# Editing a helical minibinder against a bacterial hexapeptide transferase

The target is a bacterial protein of the transferase hexapeptide family, possibly a single domain of it.

Target sequence: MNRVYKWYLRMHNSNYAFIRRFIEVMLHIIFSCDIPPEVKIGKNCKFAHNALGVVLHPKTVIGDNCSIGQNVTIDGRAGKTTVPVIGNNVLIGANALILGPVTIGDGAKIGAGAIVVKDVPPHATVIPEASRIIIEKHD

The binder is a 71-residue minibinder with three helices.

Starting sequence: SREWREAMDFVEAGVDEMELRLKAANLSDEEKAEHRADLREAIAFFEMAVNLGDPRIRRILARFRRILAGV

The site is mostly helical. Target residues F18, I19, F22, I23, V25, M26 and I29 form a hydrophobic surface, bordered by W7, R10, R21 and a loop carrying S14, N15 and Y16. The binder covers it mainly with helices 1 and 2. All structures and outcomes here are computed rather than measured, so real binding may differ.

## Mutant 1: F45V

The F45V mutant is predicted to bind about as well as the starting design. From helix 2, the phenylalanine reaches target W7, F22, I23 and M26. Valine keeps all but M26, so a smaller branched side chain seems able to do most of the job. With nothing gained, F45 stays.

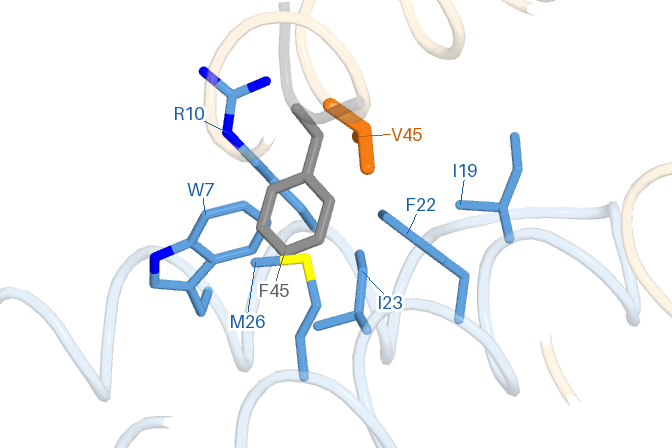
F45V among target W7, F22, I23 and M26, with the old side chain gray, the new one orange and target residues blue. Here and below, any dashes link polar atoms that lie close in one sampled model; the text goes by what most predictions agree on, which may be fewer bonds.

## Mutant 2: F46M

Modelled binding moves downward after F46M. Either side chain touches target F22, but with methionine, binder M8 and I57 lose that ring and binder F45 loses target M26. A new contact between binder W4 and target V25 does not compensate. The rigid phenylalanine probably organizes the packing around it, and it is kept.

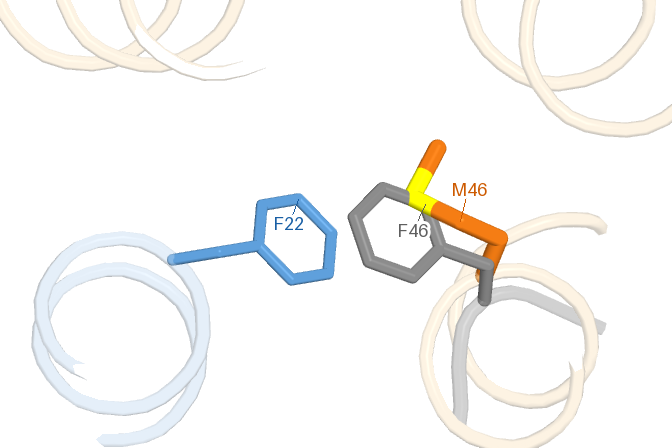
F46M beside target F22.

## Mutant 3: A7V

A7V is predicted to strengthen binding. This helix 1 position faces target V25 before and after, and valine's extra methyl groups plausibly fill the space better. The surroundings shift too: binder W4 picks up target V25 and binder E41 forms a salt bridge with target R10, while binder E3 lets go of target V25 and H28. This becomes the best design so far.

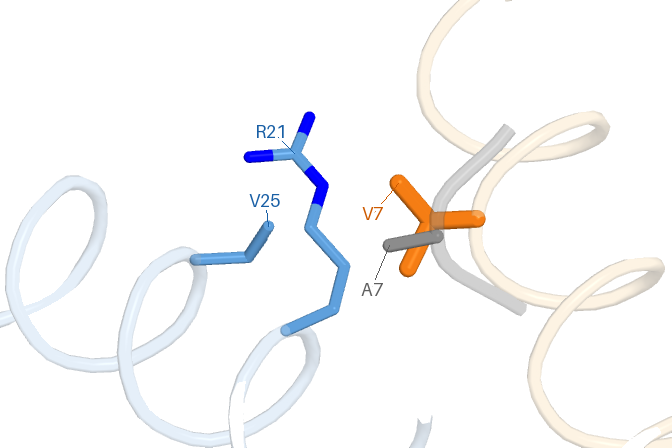
A7V with target R21 and V25.

## Mutant 4: E34A/D38R

From what the model says, E34A/D38R likely diminishes binding severely. Both positions lie on helix 2, where E34 grazes target N15 and D38 rests against target Y16. The mutant cannot be placed reliably, so there are no new contacts to read. Arginine may be too long or unfavorably charged for this loop, but the two edits cannot be separated, and both are dropped.

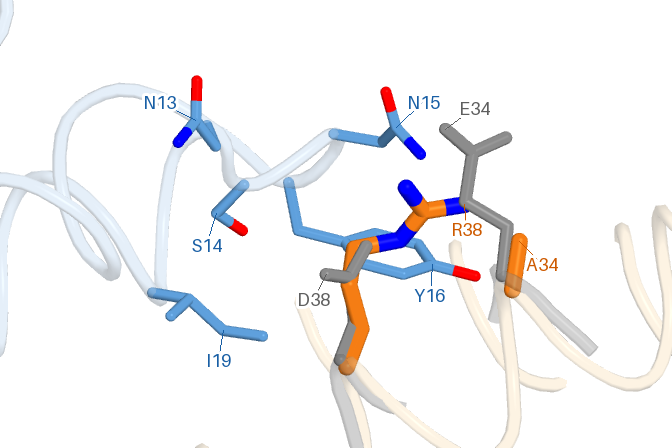
E34A/D38R laid onto the earlier design's pose, near target S14, N15 and Y16.

## Mutant 5: F46I

The F46I mutant is expected to bind far less avidly than the best design so far. Phenylalanine lies against target F22, whereas isoleucine yields no trustworthy complex. Taken with F46M, this suggests that hydrophobicity is not enough here and that the flat ring matters. F46 remains.

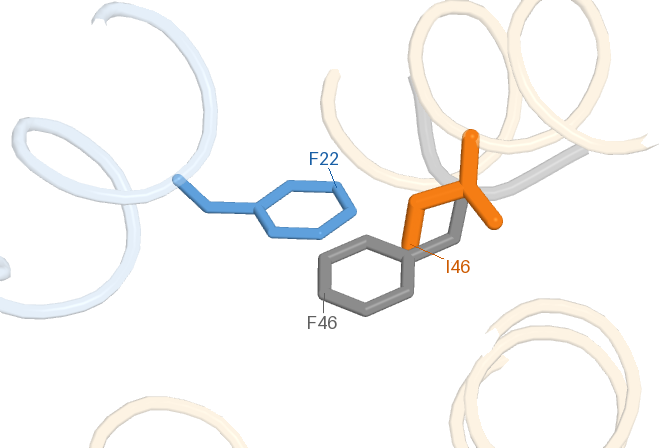
F46I next to target F22.

## Mutant 6: E41I

Per the model, binding moves upward after E41I. The edit removes the salt bridge from helix 2 to target R10, yet isoleucine still packs against that arginine. Nearby, binder D38 gains a hydrogen bond to target S14 and contact with target I19. Exposed salt bridges often contribute little, and nonpolar packing with a better seated helix may be worth more. I41 joins V7 in the best design so far.

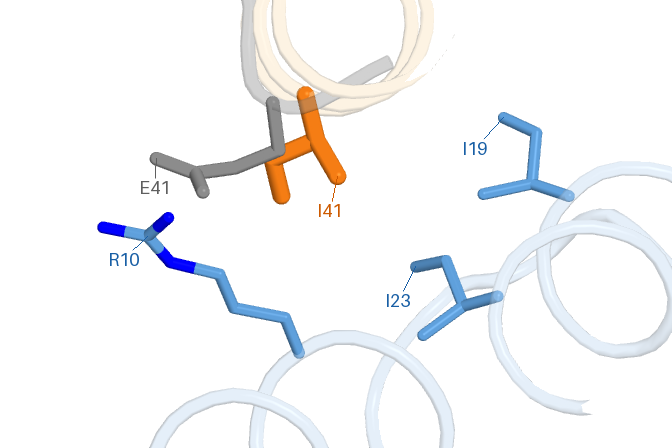
E41I with target R10, I19 and I23.

## Mutant 7: A49Q/L52M

A49Q/L52M greatly weakens predicted binding. On helix 2, glutamine keeps alanine's contacts with target F22 and M26. Leucine only brushes target M26 and I29, and methionine finds no consistent partner; binder W4 also loses target V25. Pushing a larger, polar side chain into hydrophobic surroundings could explain the drop, though L52M may share the blame. Neither is kept.

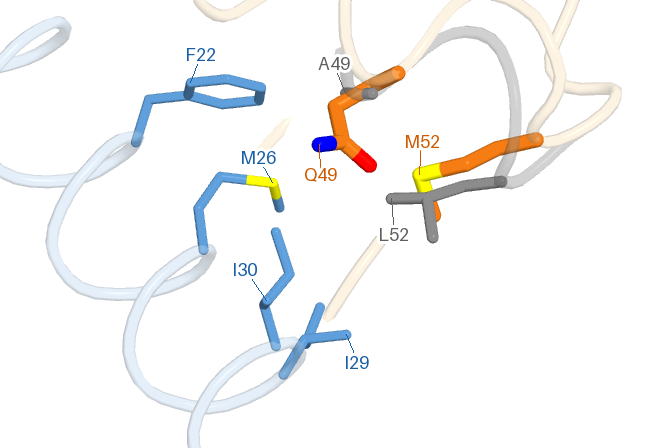
A49Q/L52M with target F22, M26, I29 and I30.

## Mutant 8: M18I

By the model's account, M18I likely diminishes binding. This helix 1 methionine spans target Y16 and F18, while isoleucine reaches only Y16. Binder V15 also loses target F18, although binder E17 picks up target Y16. The longer, flexible chain seems better at bridging the two rings, so M18 stays.

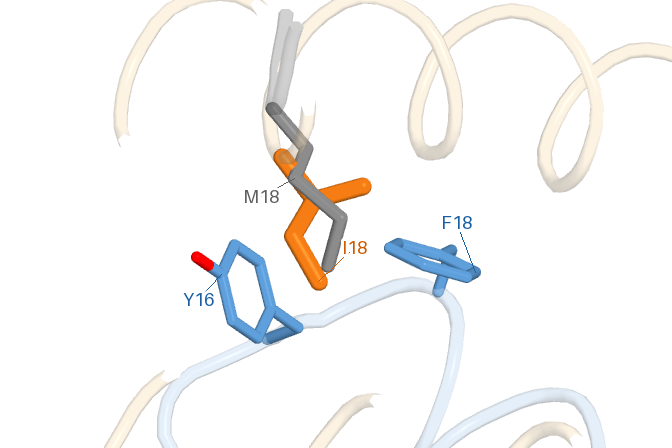
M18I beside target Y16 and F18.

## Mutant 9: V11E/F64D

The V11E/F64D mutant is predicted to bind far less avidly than the best design so far. V11 on helix 1 touches target F18 and F22, and F64 reaches the same F18 from helix 3. With two carboxylates in their place, no dependable binding mode emerges. Burying charge is costly and could disturb both the interface and the binder's own core. The pair is discarded, with each edit's share unknown.

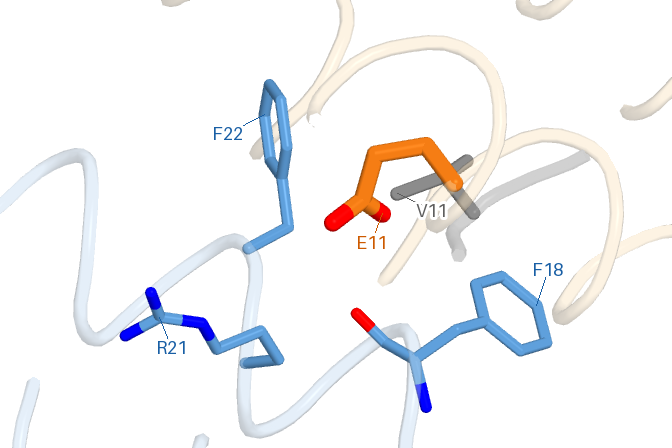
V11E laid onto the earlier design's pose, with target F18, R21 and F22.

## Mutant 10: I41V

Computed binding moves neither up nor down appreciably after I41V. Valine still sits against target R10, although binder D38 loses target I19. Either compact, branched hydrophobe apparently serves, and I41 is retained.

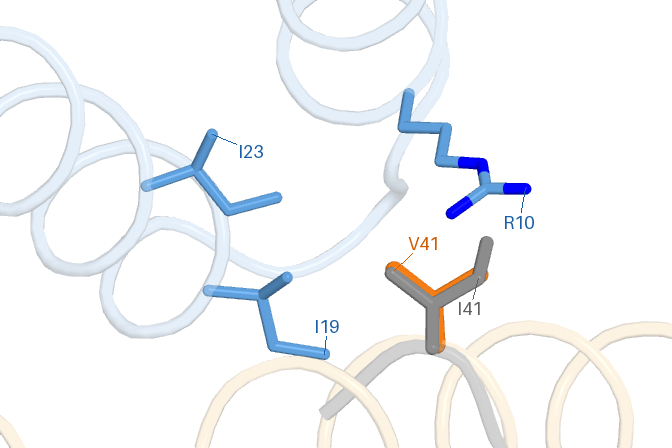
I41V near target R10, I19 and I23.

## Mutant 11: D38K

D38K is predicted to weaken binding sharply. The aspartate hydrogen-bonds to target S14 and the backbone of N15 while nestling against Y16 and I19. With lysine, the binder's placement becomes uncertain. This single edit shows that position 38 is sensitive in itself: the loop seems to need a short hydrogen-bond acceptor, a role that a long cation cannot fill. D38 is left in place.

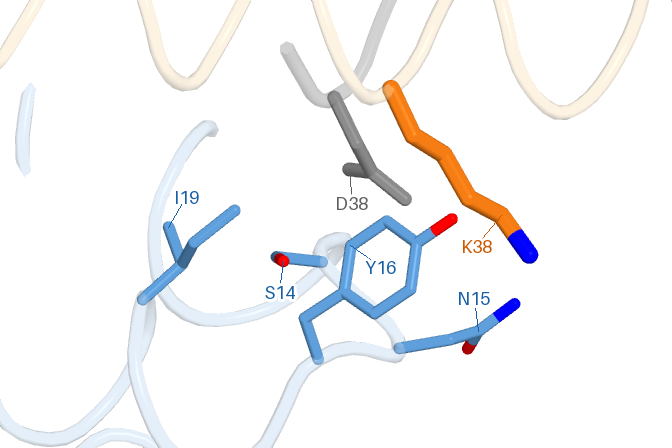
D38K with target S14, N15, Y16 and I19.

## Mutant 12: I41W

From what the model says, I41W likely diminishes binding by a wide margin. Tryptophan still contacts target R10, but binder D38 loses its hydrogen bond to target S14 and its contact with I19, and binder W4 loses target F22. The bulky indole may keep helix 2 from settling against the loop, so I41 stays.

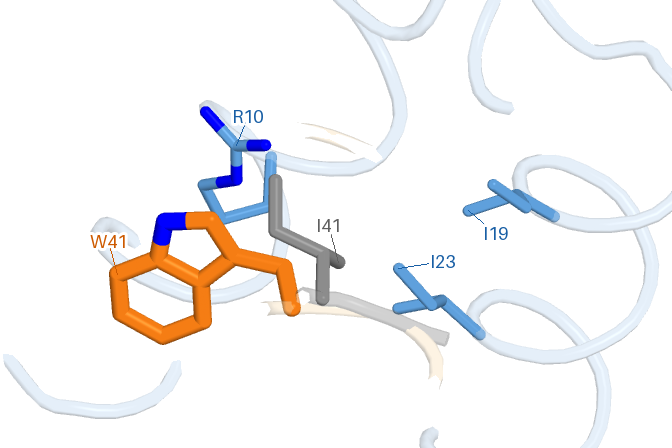
I41W alongside target R10, I19 and I23.

## Mutant 13: F45M

The F45M mutant is expected to bind less avidly than the best design so far. In this background F45 touches target W7, R10, F22 and I23. Methionine gives up R10, while binder L52 gains target M26. Since valine is tolerated in the starting design, aromaticity alone is an unlikely explanation; methionine's flexibility or the changed background may matter. F45 is kept.

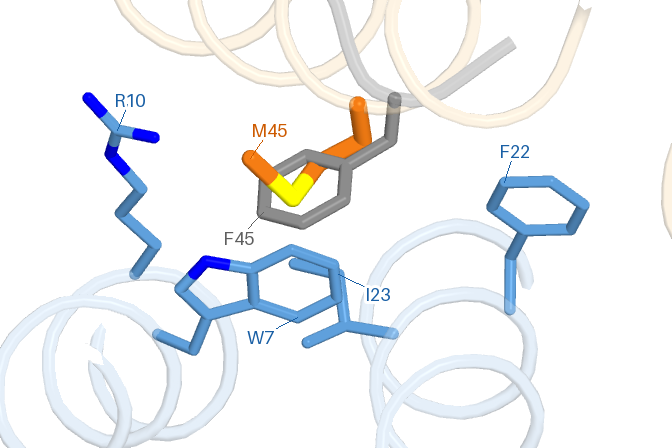
F45M among target W7, R10, F22 and I23.

## Mutant 14: H35Y/I41E

Modelled binding moves steeply downward after H35Y/I41E. H35 on helix 2 packs against and hydrogen-bonds to target Y16, which the new tyrosine scarcely reaches, and glutamate at 41 only skims target R10. Binder D38 trades its contacts with target S14, N15 and I19 for a hydrogen bond to Y16. Gains farther away, including a salt bridge from binder E3 to target R21, do not rescue it. I41E undoes an earlier improvement, so the cost of H35Y alone is unclear. Both edits are dropped.

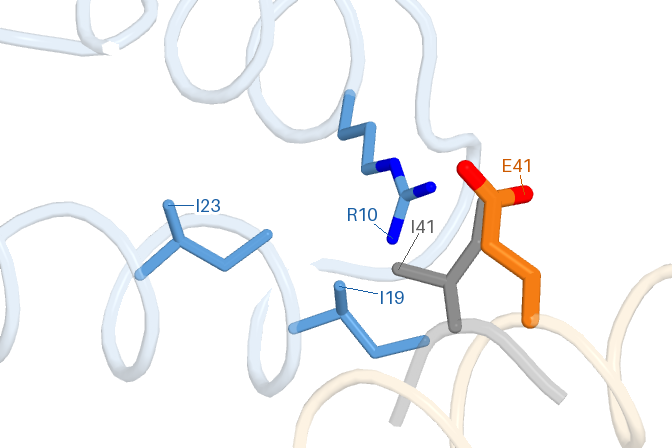
I41E with target R10, I19 and I23.

## Mutant 15: F10W

F10W weakens predicted binding. The phenylalanine on helix 1 lies against target A17, F18 and R21, but tryptophan keeps only a glancing contact with F18. The larger ring presumably does not fit the same niche, and F10 remains.

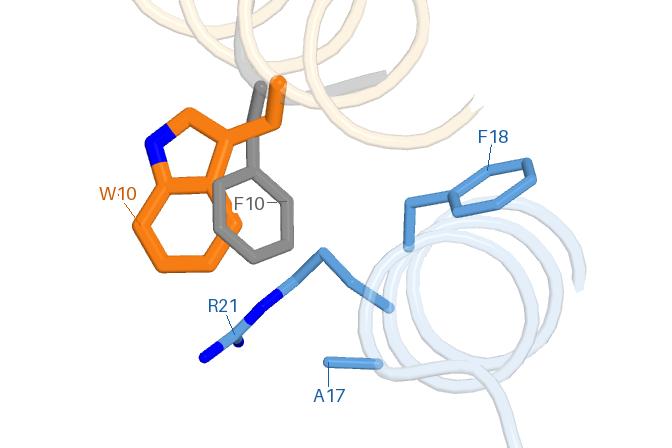
F10W beside target A17, F18 and R21.

## Mutant 16: V11Q/D38N

According to the model, V11Q/D38N likely enhances binding. Glutamine preserves valine's packing against target F18 and F22 and adds a hydrogen bond to the F18 backbone. Asparagine holds on to target S14, Y16 and I19 but loses the bond to the N15 backbone, while binder E34 now hydrogen-bonds to target N15. Binder W4 and V15 lose target F22 and F18, respectively.

Neutral amides can make hydrogen bonds at a lower burial cost than charged groups, which may explain the gain, but neither edit is tested alone. Both enter the best design so far.

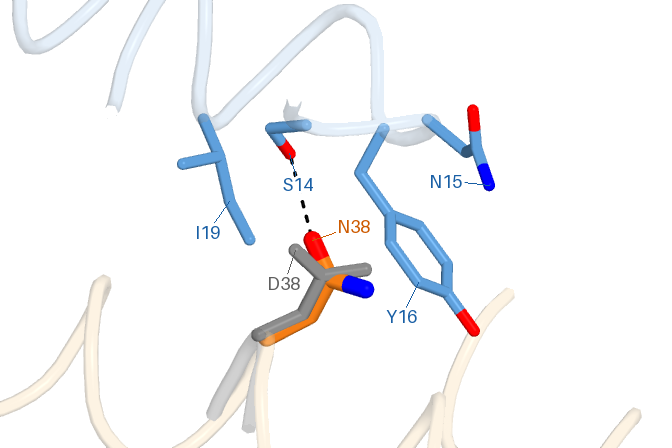
D38N with target S14, N15, Y16 and I19.

## Mutant 17: Q11V/F46W

The Q11V/F46W mutant is predicted to bind far less avidly than the best design so far. Valine still packs against target F18 and F22 but forfeits the backbone hydrogen bond, and tryptophan still touches target F22. Binder V15 and I41 regain target F18 and R10, respectively, while binder N38 and L52 lose target I19 and I29. Crowding by the indole would fit the sensitivity of position 46, though the lost hydrogen bond may also count. Neither edit is kept.

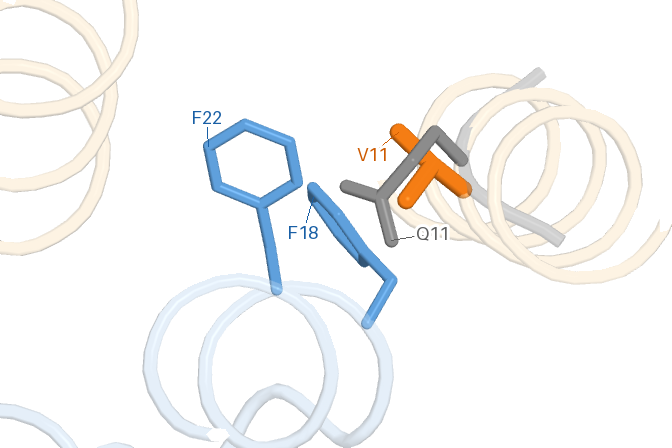
Q11V beside target F18 and F22.

## The final design

The best design overall is mutant 16, which carries A7V/V11Q/D38N/E41I. It is predicted to bind far better than the starting design, and its interface is modelled with confidence.

Final sequence: SREWREVMDFQEAGVDEMELRLKAANLSDEEKAEHRANLRIAIAFFEMAVNLGDPRIRRILARFRRILAGV

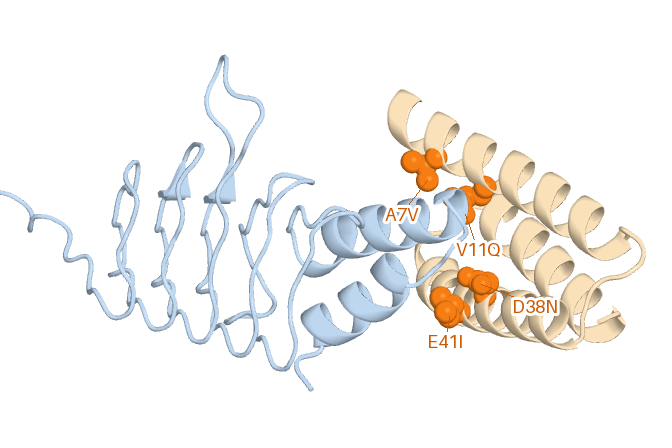
The final complex, with the target pale blue, the binder pale orange and side chains that differ from the start as orange spheres.

## What this target wants from a binder

The predictions favor a closely fitted, largely hydrophobic cover for target F18 and F22. On the binder, that means phenylalanine at 10 and 46 and a long, flexible methionine at 18. Valine is preferred to alanine at 7, opposite target V25. Position 45 suits phenylalanine, or valine in the starting background. A49 and F64 also line this surface, although the evidence for keeping them comes only from paired edits.

For polar contacts, the predictions favor glutamine at 11 together with asparagine at 38, reaching the backbone of target F18 and the loop at target S14. Binder E34 and H35 add hydrogen bonds to that loop in the final model. At 41, isoleucine or valine is preferred, even though glutamate can form a salt bridge there.

They disfavor long cations at 38, tryptophan at 10 or 41, methionine at 45, isoleucine at 18 and aliphatic replacements for F46. Paired edits also warn against acids at 11 and 64 and, less directly, polar bulk at 49. Throughout, the modelled interface rewards side chains that match the shape of their site more than those that simply add bulk or charge.